A methionine, with a glutamate beside it, marks the helical surface where this nanobody sits on its target, a DUF4145 domain-containing protein from Acetobacterium. Isoleucines and a valine extend the greasy patch, and aspartates lie along its edges. The structures and the effects of mutations all come from computation, not experiment.

Target: MKSNYEFLGDHFPALAMMGSLAEDYLYTDGNSCIIKLGLFGETIVNFMMELDNVEPPLMENTHANRIKVLKKEGLIAPGIDDIFYALRKARSKAVHQGYDSYDDAVILLEMAYNLGVWFMQVYGDYAYESVFPPPS

Starting nanobody: QVQLQESGGGLVQPGGSLRLSCIASGRTSGVRIMGWFRQVPGKERTFVSGILLNGGFTYYVNSVKGRFTISRDRAKNTVYLQMNSLKPEDTAVYYCAAFTIDFSNKYWGQGTQVTVSS

Structure prediction before any mutation:
């Protein structure tokens, strides 16, 4: 079955793989789906730090602190901050509490797709146009 | 304490259209996602469509993509679901939902019946 995240493959193959794996888990293992989506968000943050040569946080170099630095640098568009936060918090719950909600995973998967499109447009193919609604 | 009030349900012929509205009131400052779920009697409530209030990103289940459109009016604190090309299988009670961004709090409306029948 063709992945909605395949569009990332030429520029960001790791992200395409993470999105595809999350899709594969959606119906059978919502916990694993959510964990993969959290990793997807973290990987985007790390790519942004690297591609824009952003200095790591002065405090602990955590995922949360890297997001804060990117925000302070003005690199995160409105709404994208909320997506990073949602993916981070959901992953934490999935890892530490066994969080597994199909309905939440469906929403988080779509949020991650929109994050991937934004990331491609800013850091990859600046002329990329997403299909609306996203292909299934 | 978020209160959601739906309106716009009704009876419509196949191929017809309806527009649902949901007005949010109360302590809405923590709400970041609003959307719609639907429930057929005897079955679980399932996701239909959502909108991230900051940034305006929209989400749809596959069975409604291209037929349903979610939108919002910031000034009225209202979310709409425009439902076009309605099919008998869209018949359900439609619930407005509001979520905090981490999904820790979920608020629900009372539901509005949509019936697609000749």
């Amino acid at each position: 079955m063709k992945s909605n995240y395949e569009f990332l493959g030429d520029h960001f193959p790791a992200l395409a793989m993470m999105g595809s794996l999350a899709e594969d888990y959606l119906y059978t293992d919502g916990n694993s789906c959510i964990i993969k989506l959290g990793l997807f968000g973290e990987t985007i943050v790390n790519f942004m730090m690297e591609l824009d040569n952003v200095e790591p946080p002065l405090m602990e170099n955590t995922h949360a602190n890297r997001i804060k630095v990117l925000k302070k640098e003005g690199l995160i568009a409105p709404g994208i901050d909320d997506i990073f936060y949602a993916l981070r918090k959901a992953r934490s719950k999935a890892v530490h509490q066994g969080y597994d909600s199909y309905d939440d995973a469906v929403i988080l998967l779509e949020m991650a797709y929109n994050l991937g499109v934004w990331f491609m447009q800013v850091y990859g193919d600046y002329a990329y146009e997403s299909v609306f609604p996203p292909p299934s | 304490q978020v209160q959601l009030q739906e309106s716009g349900g009704g009876l419509v012929q196949p191929g017809g259209s309806l527009r649902l509205s949901c007005i949010a009131s109360g302590r809405t400052s923590g709400v970041r996602i609003m959307g719609w779920f639907r429930q057929v009697p005897g079955k679980e409530r399932t996701f239909v469509s959502g909108i991230l209030l900051n940034g305006g990103f929209t989400y749809y289940v596959n069975s409604v993509k291209g037929r349903f459109t979610i939108s919002r009016d910031r000034a009225k604190n209202t979310v709409y679901l425009q439902m076009n090309s309605l099919k008998p299988e869209d018949t359900a009670v439609y619930y407005c939902a509001a979520f905090t961004i981490d999904f820790s709090n979920k608020y629900w409306g009372q539901g509005t019946q949509v019936t697609v029948s000749s």

Numbering runs sequentially along each chain, not by an antibody scheme. Each variant is compared with the template, the best design up to that point.

## Variant 1: Y59P

The binder's Tyr59, in CDR2, rests against target Glu110 and Met111. The Y59P variant is predicted to engage the target less strongly than the template does. Proline reaches Glu110 but not Met111, and binder Lys65 loses its salt bridge to Glu110. The small ring probably cannot cover the surface that tyrosine does.

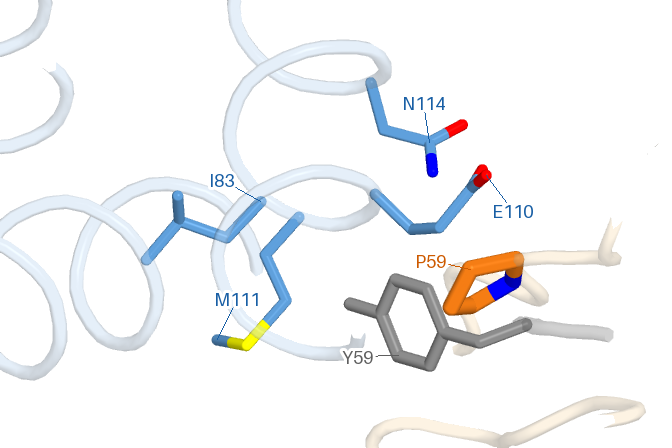
Y59P near target Glu110 and Met111, with the old side chain gray, the new one orange and target residues blue. These views use one predicted model apiece and draw its polar contacts as dashes; only those that persist from model to model count as bonds in the text.

## Variant 2: S29F

Binder Ser29, in CDR1, makes no lasting contact with the target. Given S29F, the variant is expected to roughly equal the template in binding. Phenylalanine finds no partner either, so the extra hydrophobic surface presumably goes unused. The template keeps its serine.

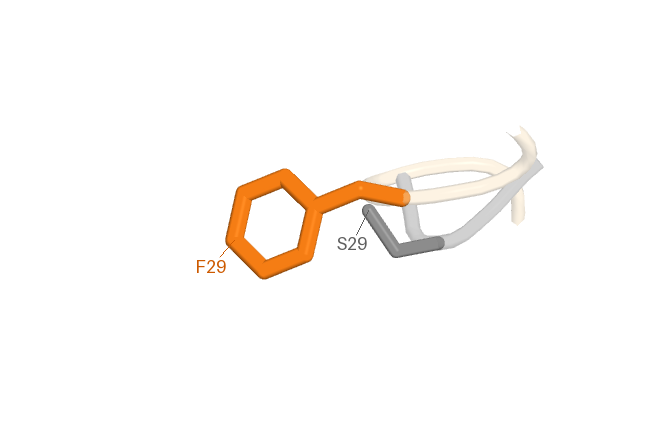
S29F, with no target residue near enough to draw.

## Variant 3: Y59K

This mutation puts lysine in place of the binder tyrosine lying on target Glu110 and Met111. In the Y59K variant, the predicted hold on the target is far weaker. No reliable binding mode emerges, so there are no new contacts to interpret. Lysine could in principle pair with the glutamate, but a flexible, charged chain is probably a poor substitute for a flat ring over methionine.

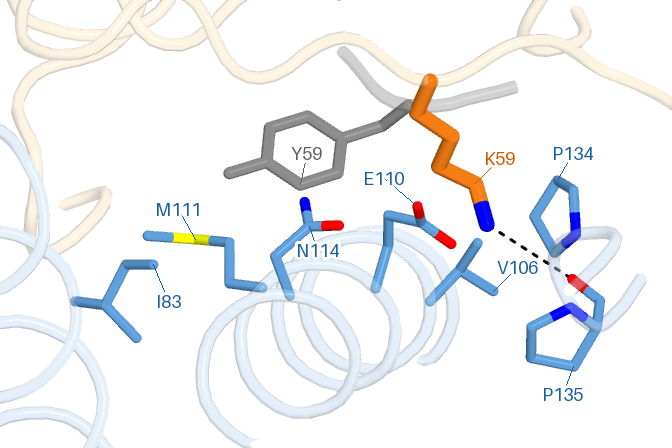
Y59K with target Glu110, Met111 and Asn114.

## Variant 4: I33T

Ile33, in the binder's CDR1, packs against target Met111. The I33T variant is dropped, as it is predicted to bind worse. Threonine only grazes the methionine, and binder Lys65 loses contacts with target Pro133 and the Pro134 backbone. Threonine keeps the branched shape but is shorter and more polar, which likely suits Met111 less well.

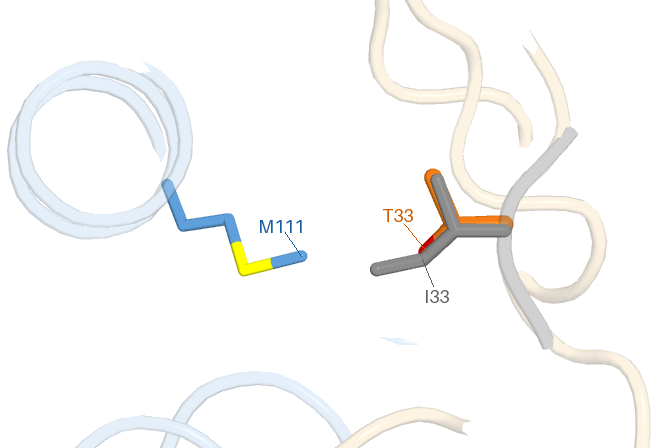
I33T beside target Met111.

## Variant 5: L52H

Binder Leu52, in CDR2, touches target Gly79, Asp82 and Ile83. With L52H in place, the model has the target engaged better than by the template, and this variant becomes the new template. Histidine gives up Ile83 but stays against Gly79 and Asp82, now with a hydrogen bond to the aspartate. Binder Phe47 also gains packing and a backbone hydrogen bond with target Asp103. The likely advantage is that the imidazole offers a polar partner to a carboxylate that leucine could only cover.

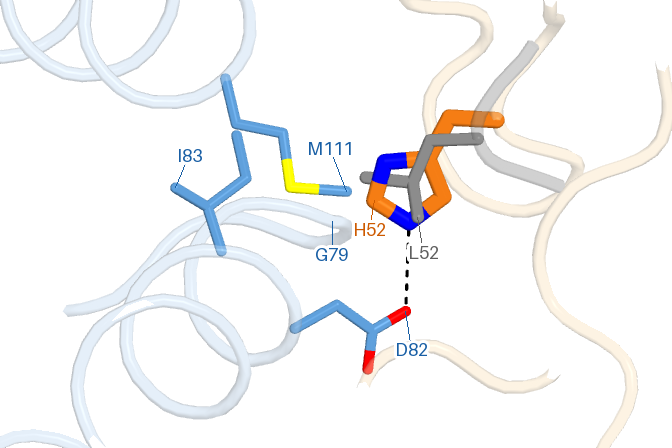
L52H among target Gly79, Asp82 and Ile83.

## Variant 6: Y59K with His52

In this template, binder Tyr59 touches target Ile107 as well as Glu110 and Met111. The Y59K variant is predicted to engage the target far less strongly than the template. Again the nanobody has no trustworthy placement, suggesting that the trouble with lysine is independent of the change at position 52.

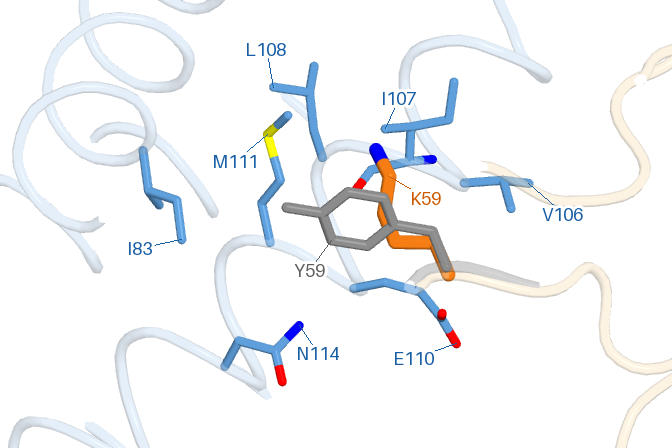
Y59K laid onto the earlier design's pose, near target Ile107, Glu110 and Met111.

## Variant 7: D102E

Asp102, in the binder's CDR3, lies against target Lys89, and its backbone hydrogen-bonds to target Lys93. Given D102E, the variant is expected to fall short of the template in binding. Glutamate keeps those interactions and adds packing and a hydrogen bond with target Tyr85, so the contacts do not explain the loss. An added hydrogen bond is no guarantee of a better interface.

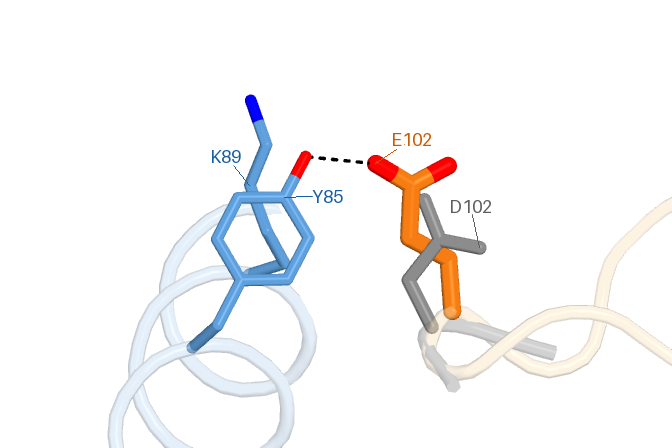
D102E with target Tyr85 and Lys89.

## Variant 8: F57I

The binder's Phe57, in CDR2, spans target Gly79, Ile80, Ile83 and Asn114. In the F57I variant, the computed hold on the target is weaker. Isoleucine retains Gly79 and Asn114 but misses both target isoleucines, and binder Phe47 comes away from Asp103. Hydrophobicity alone seems insufficient here, and the reach of the ring probably matters.

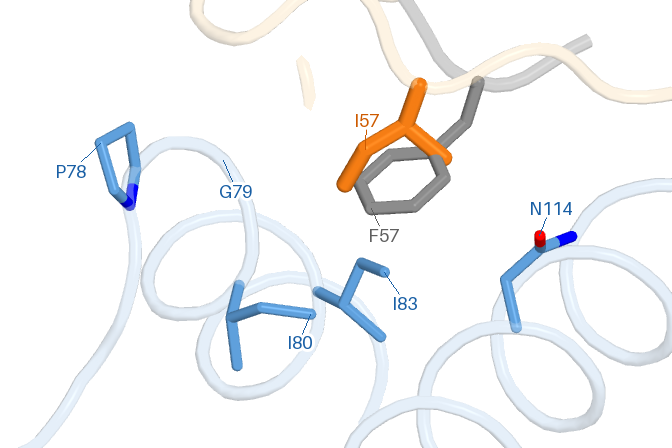
F57I near target Gly79, Ile80, Ile83 and Asn114.

## Variant 9: G55L

Gly55, in the binder's CDR2, just brushes target Pro78. The G55L variant is predicted to bind far worse and is set aside. Leucine settles on target Gly79 and Ile83, while binder His52 and Phe57 both lose Gly79. The new side chain appears to crowd out its neighbours, and the loop may also need the backbone freedom of glycine.

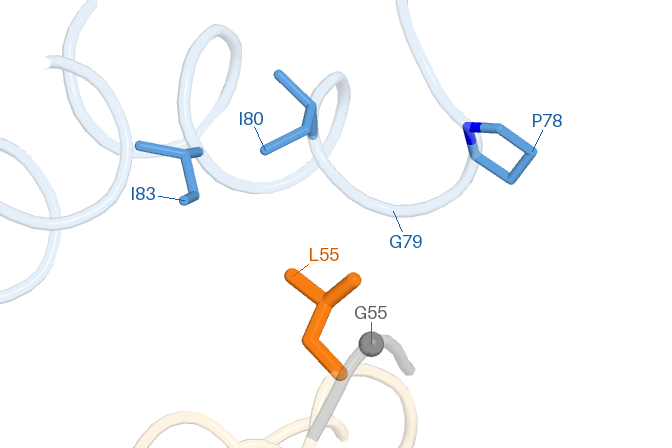
G55L with target Pro78, Gly79 and Ile83.

## Variant 10: I101T

Binder Ile101, in CDR3, sits against target Asp82, Tyr85 and Ala86. With I101T in place, predicted engagement is far worse than with the template. Threonine touches the same residues, although binder His52 loses Gly79 and Phe47 loses Asp103. The local contacts say little about so large a drop, but a smaller, more polar side chain may fill the space beside Tyr85 and Ala86 poorly.

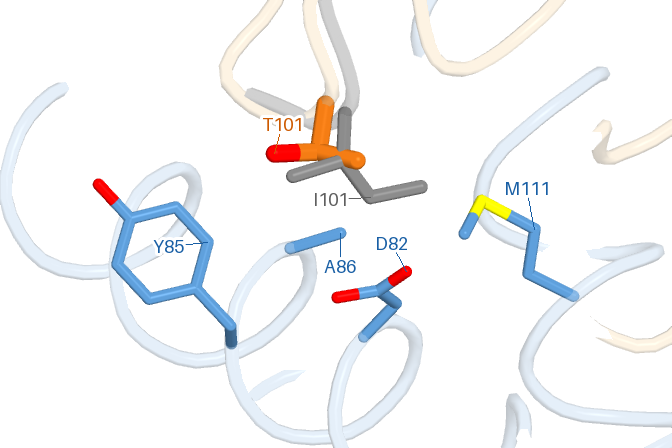
I101T against target Asp82, Tyr85 and Ala86.

## Variant 11: T58E

Thr58, in the binder's CDR2, contacts target Phe132. The T58E variant is predicted to engage the target more strongly than the template, and it takes over that role, carrying His52 with it. Glutamate only skims target Glu110 and Asn114. Elsewhere, binder Val61 gains target Val106 and binder Phe103 gains Met111, while a few contacts lapse, including that of Tyr59 with Ile107. Nothing the glutamate touches explains the gain, which may come from a subtle reseating of the nanobody.

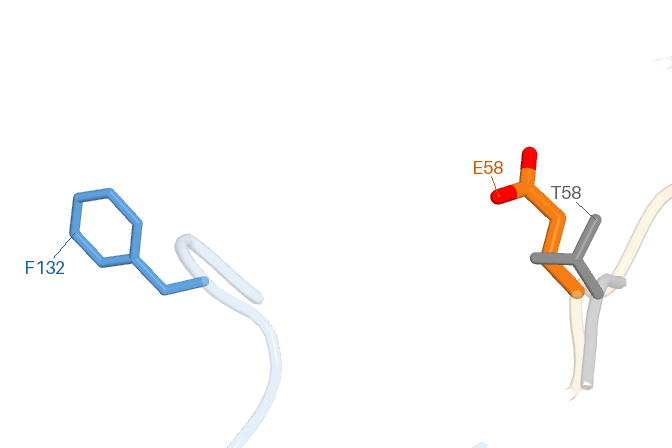
T58E near target Phe132.

## Variant 12: I101N

Here asparagine replaces the binder isoleucine that rests on target Asp82, Tyr85 and Ala86. Given I101N, binding is expected to fall far short of the template's. Asparagine hydrogen-bonds to the Asp82 backbone and still touches Tyr85, but it leaves Ala86. Binder His52 loses its hydrogen bond to Asp82, while binder Asn54 gains one. Taken with the threonine result, this suggests that the position needs nonpolar bulk.

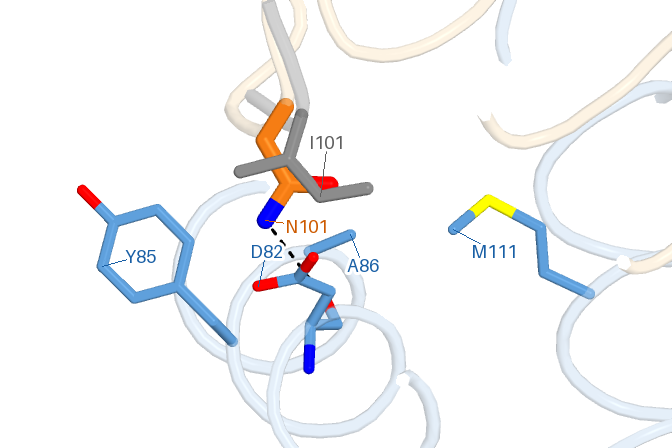
I101N with target Asp82, Tyr85 and Ala86.

## Variant 13: K106S

The binder's Lys106, in CDR3, forms a salt bridge with target Asp104. In the K106S variant, the modelled hold on the target is far weaker. Serine makes no stable contact, and the binder's backbone hydrogen bonds from Phe47 to Asp103 and from Tyr60 to Glu110 disappear. A new salt bridge between binder Arg45 and target Asp103 does not make up the difference. The lysine probably anchors this acidic edge.

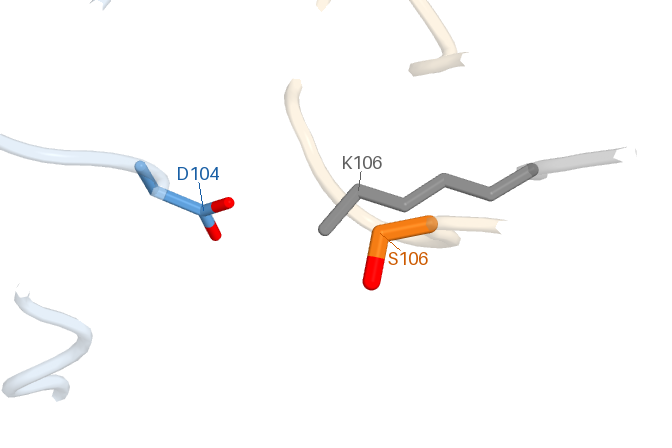
K106S opposite target Asp104.

## Variant 14: H52L

Binder His52 lies against target Gly79 and Asp82 and hydrogen-bonds to the latter; this mutation restores the original leucine while keeping Glu58. The H52L variant is discarded, with far worse predicted binding. Leucine touches the same residues but cannot make the hydrogen bond, and the binder's Tyr60 and Val61 contacts go too. Histidine is thus favored with either residue at position 58, plausibly because it satisfies Asp82.

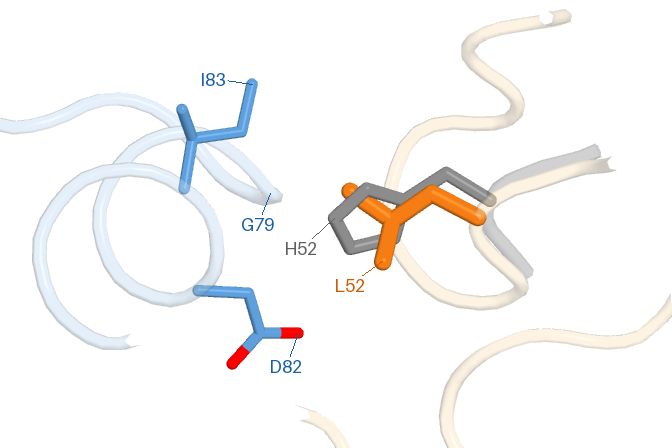
H52L near target Gly79, Asp82 and Ile83.

## Variant 15: I33F

This mutation enlarges the binder isoleucine that meets target Met111. With I33F in place, the target is predicted to be engaged far worse than by the template. The ring lands on target Ile107 instead of Met111, and binder Phe47, Tyr60 and Val61 all lose contacts. Since threonine also fares worse, the position seems to call for a medium-sized aliphatic side chain.

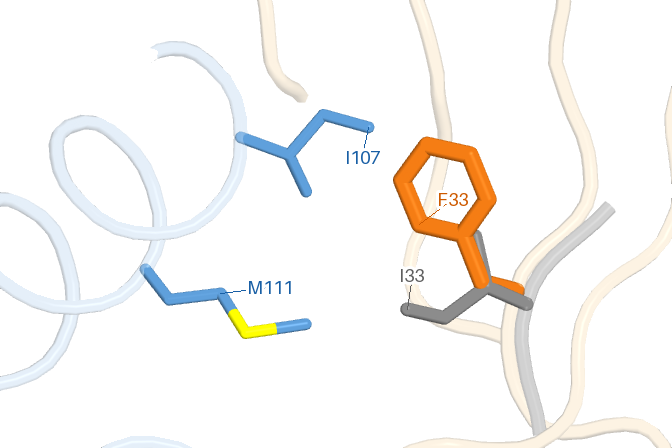
I33F with target Ile107 and Met111.

## Variant 16: K106N

Asparagine now replaces the binder lysine paired with target Asp104. The K106N variant is computed to engage the target far less strongly than the template. It does hydrogen-bond to Asp104, but the Phe47 and Tyr60 backbone bonds vanish, as they do with serine. A neutral donor apparently cannot stand in for lysine's charge and reach.

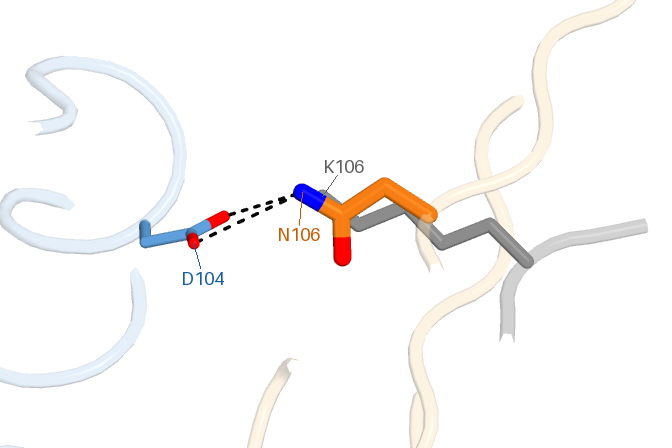
K106N beside target Asp104.

## Variant 17: Y59N

Binder Tyr59 covers Glu110 and Met111 of the target in this template. Given Y59N, the variant is expected to fall well short of the template, by a large margin in binding. Asparagine hydrogen-bonds to target Glu110 and Asn114 but abandons Met111, and the nanobody shifts on the surface. Proline, lysine and asparagine all do worse than tyrosine, which points to the value of a broad ring over the methionine.

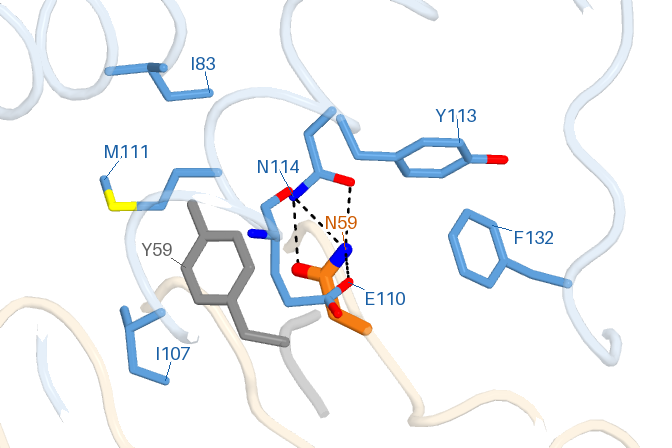
Y59N among target Glu110, Met111 and Asn114.

## The resulting design

The best design combines L52H and T58E. It is predicted to bind far better than the starting nanobody, and its interface is modelled with confidence.

Final nanobody: QVQLQESGGGLVQPGGSLRLSCIASGRTSGVRIMGWFRQVPGKERTFVSGIHLNGGFEYYVNSVKGRFTISRDRAKNTVYLQMNSLKPEDTAVYYCAAFTIDFSNKYWGQGTQVTVSS

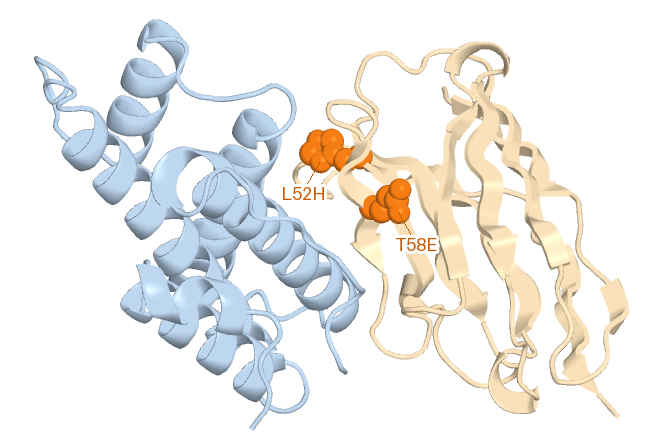
The whole final complex, with the target pale blue, the binder pale orange and the side chains that differ from the start as orange spheres.

## What this target wants

The predictions favor close-fitting side chains over the target's hydrophobic surface. On the binder, that means tyrosine at 59 and isoleucine at 33 against Met111, phenylalanine at 57 across Ile80 and Ile83, and isoleucine at 101 beside Tyr85 and Ala86. Binder Phe47, Phe99 and Phe103 cover target Ile107, though they are never mutated here.

At the acidic edges, the models prefer histidine at binder position 52 for target Asp82 and lysine at 106 for Asp104. Untested salt bridges also join binder Arg32 to Asp82 and Lys65 to Glu110. Glutamate at 58 and aspartate at 102 are preferred, for reasons the contacts leave unclear.

The predictions argue against bulk at binder positions 33 and 55, against removing the charge at 106, and against trading nonpolar packing for hydrogen bonds at 59 or 101. A larger side chain at 29, out of the target's reach, is expected to add nothing.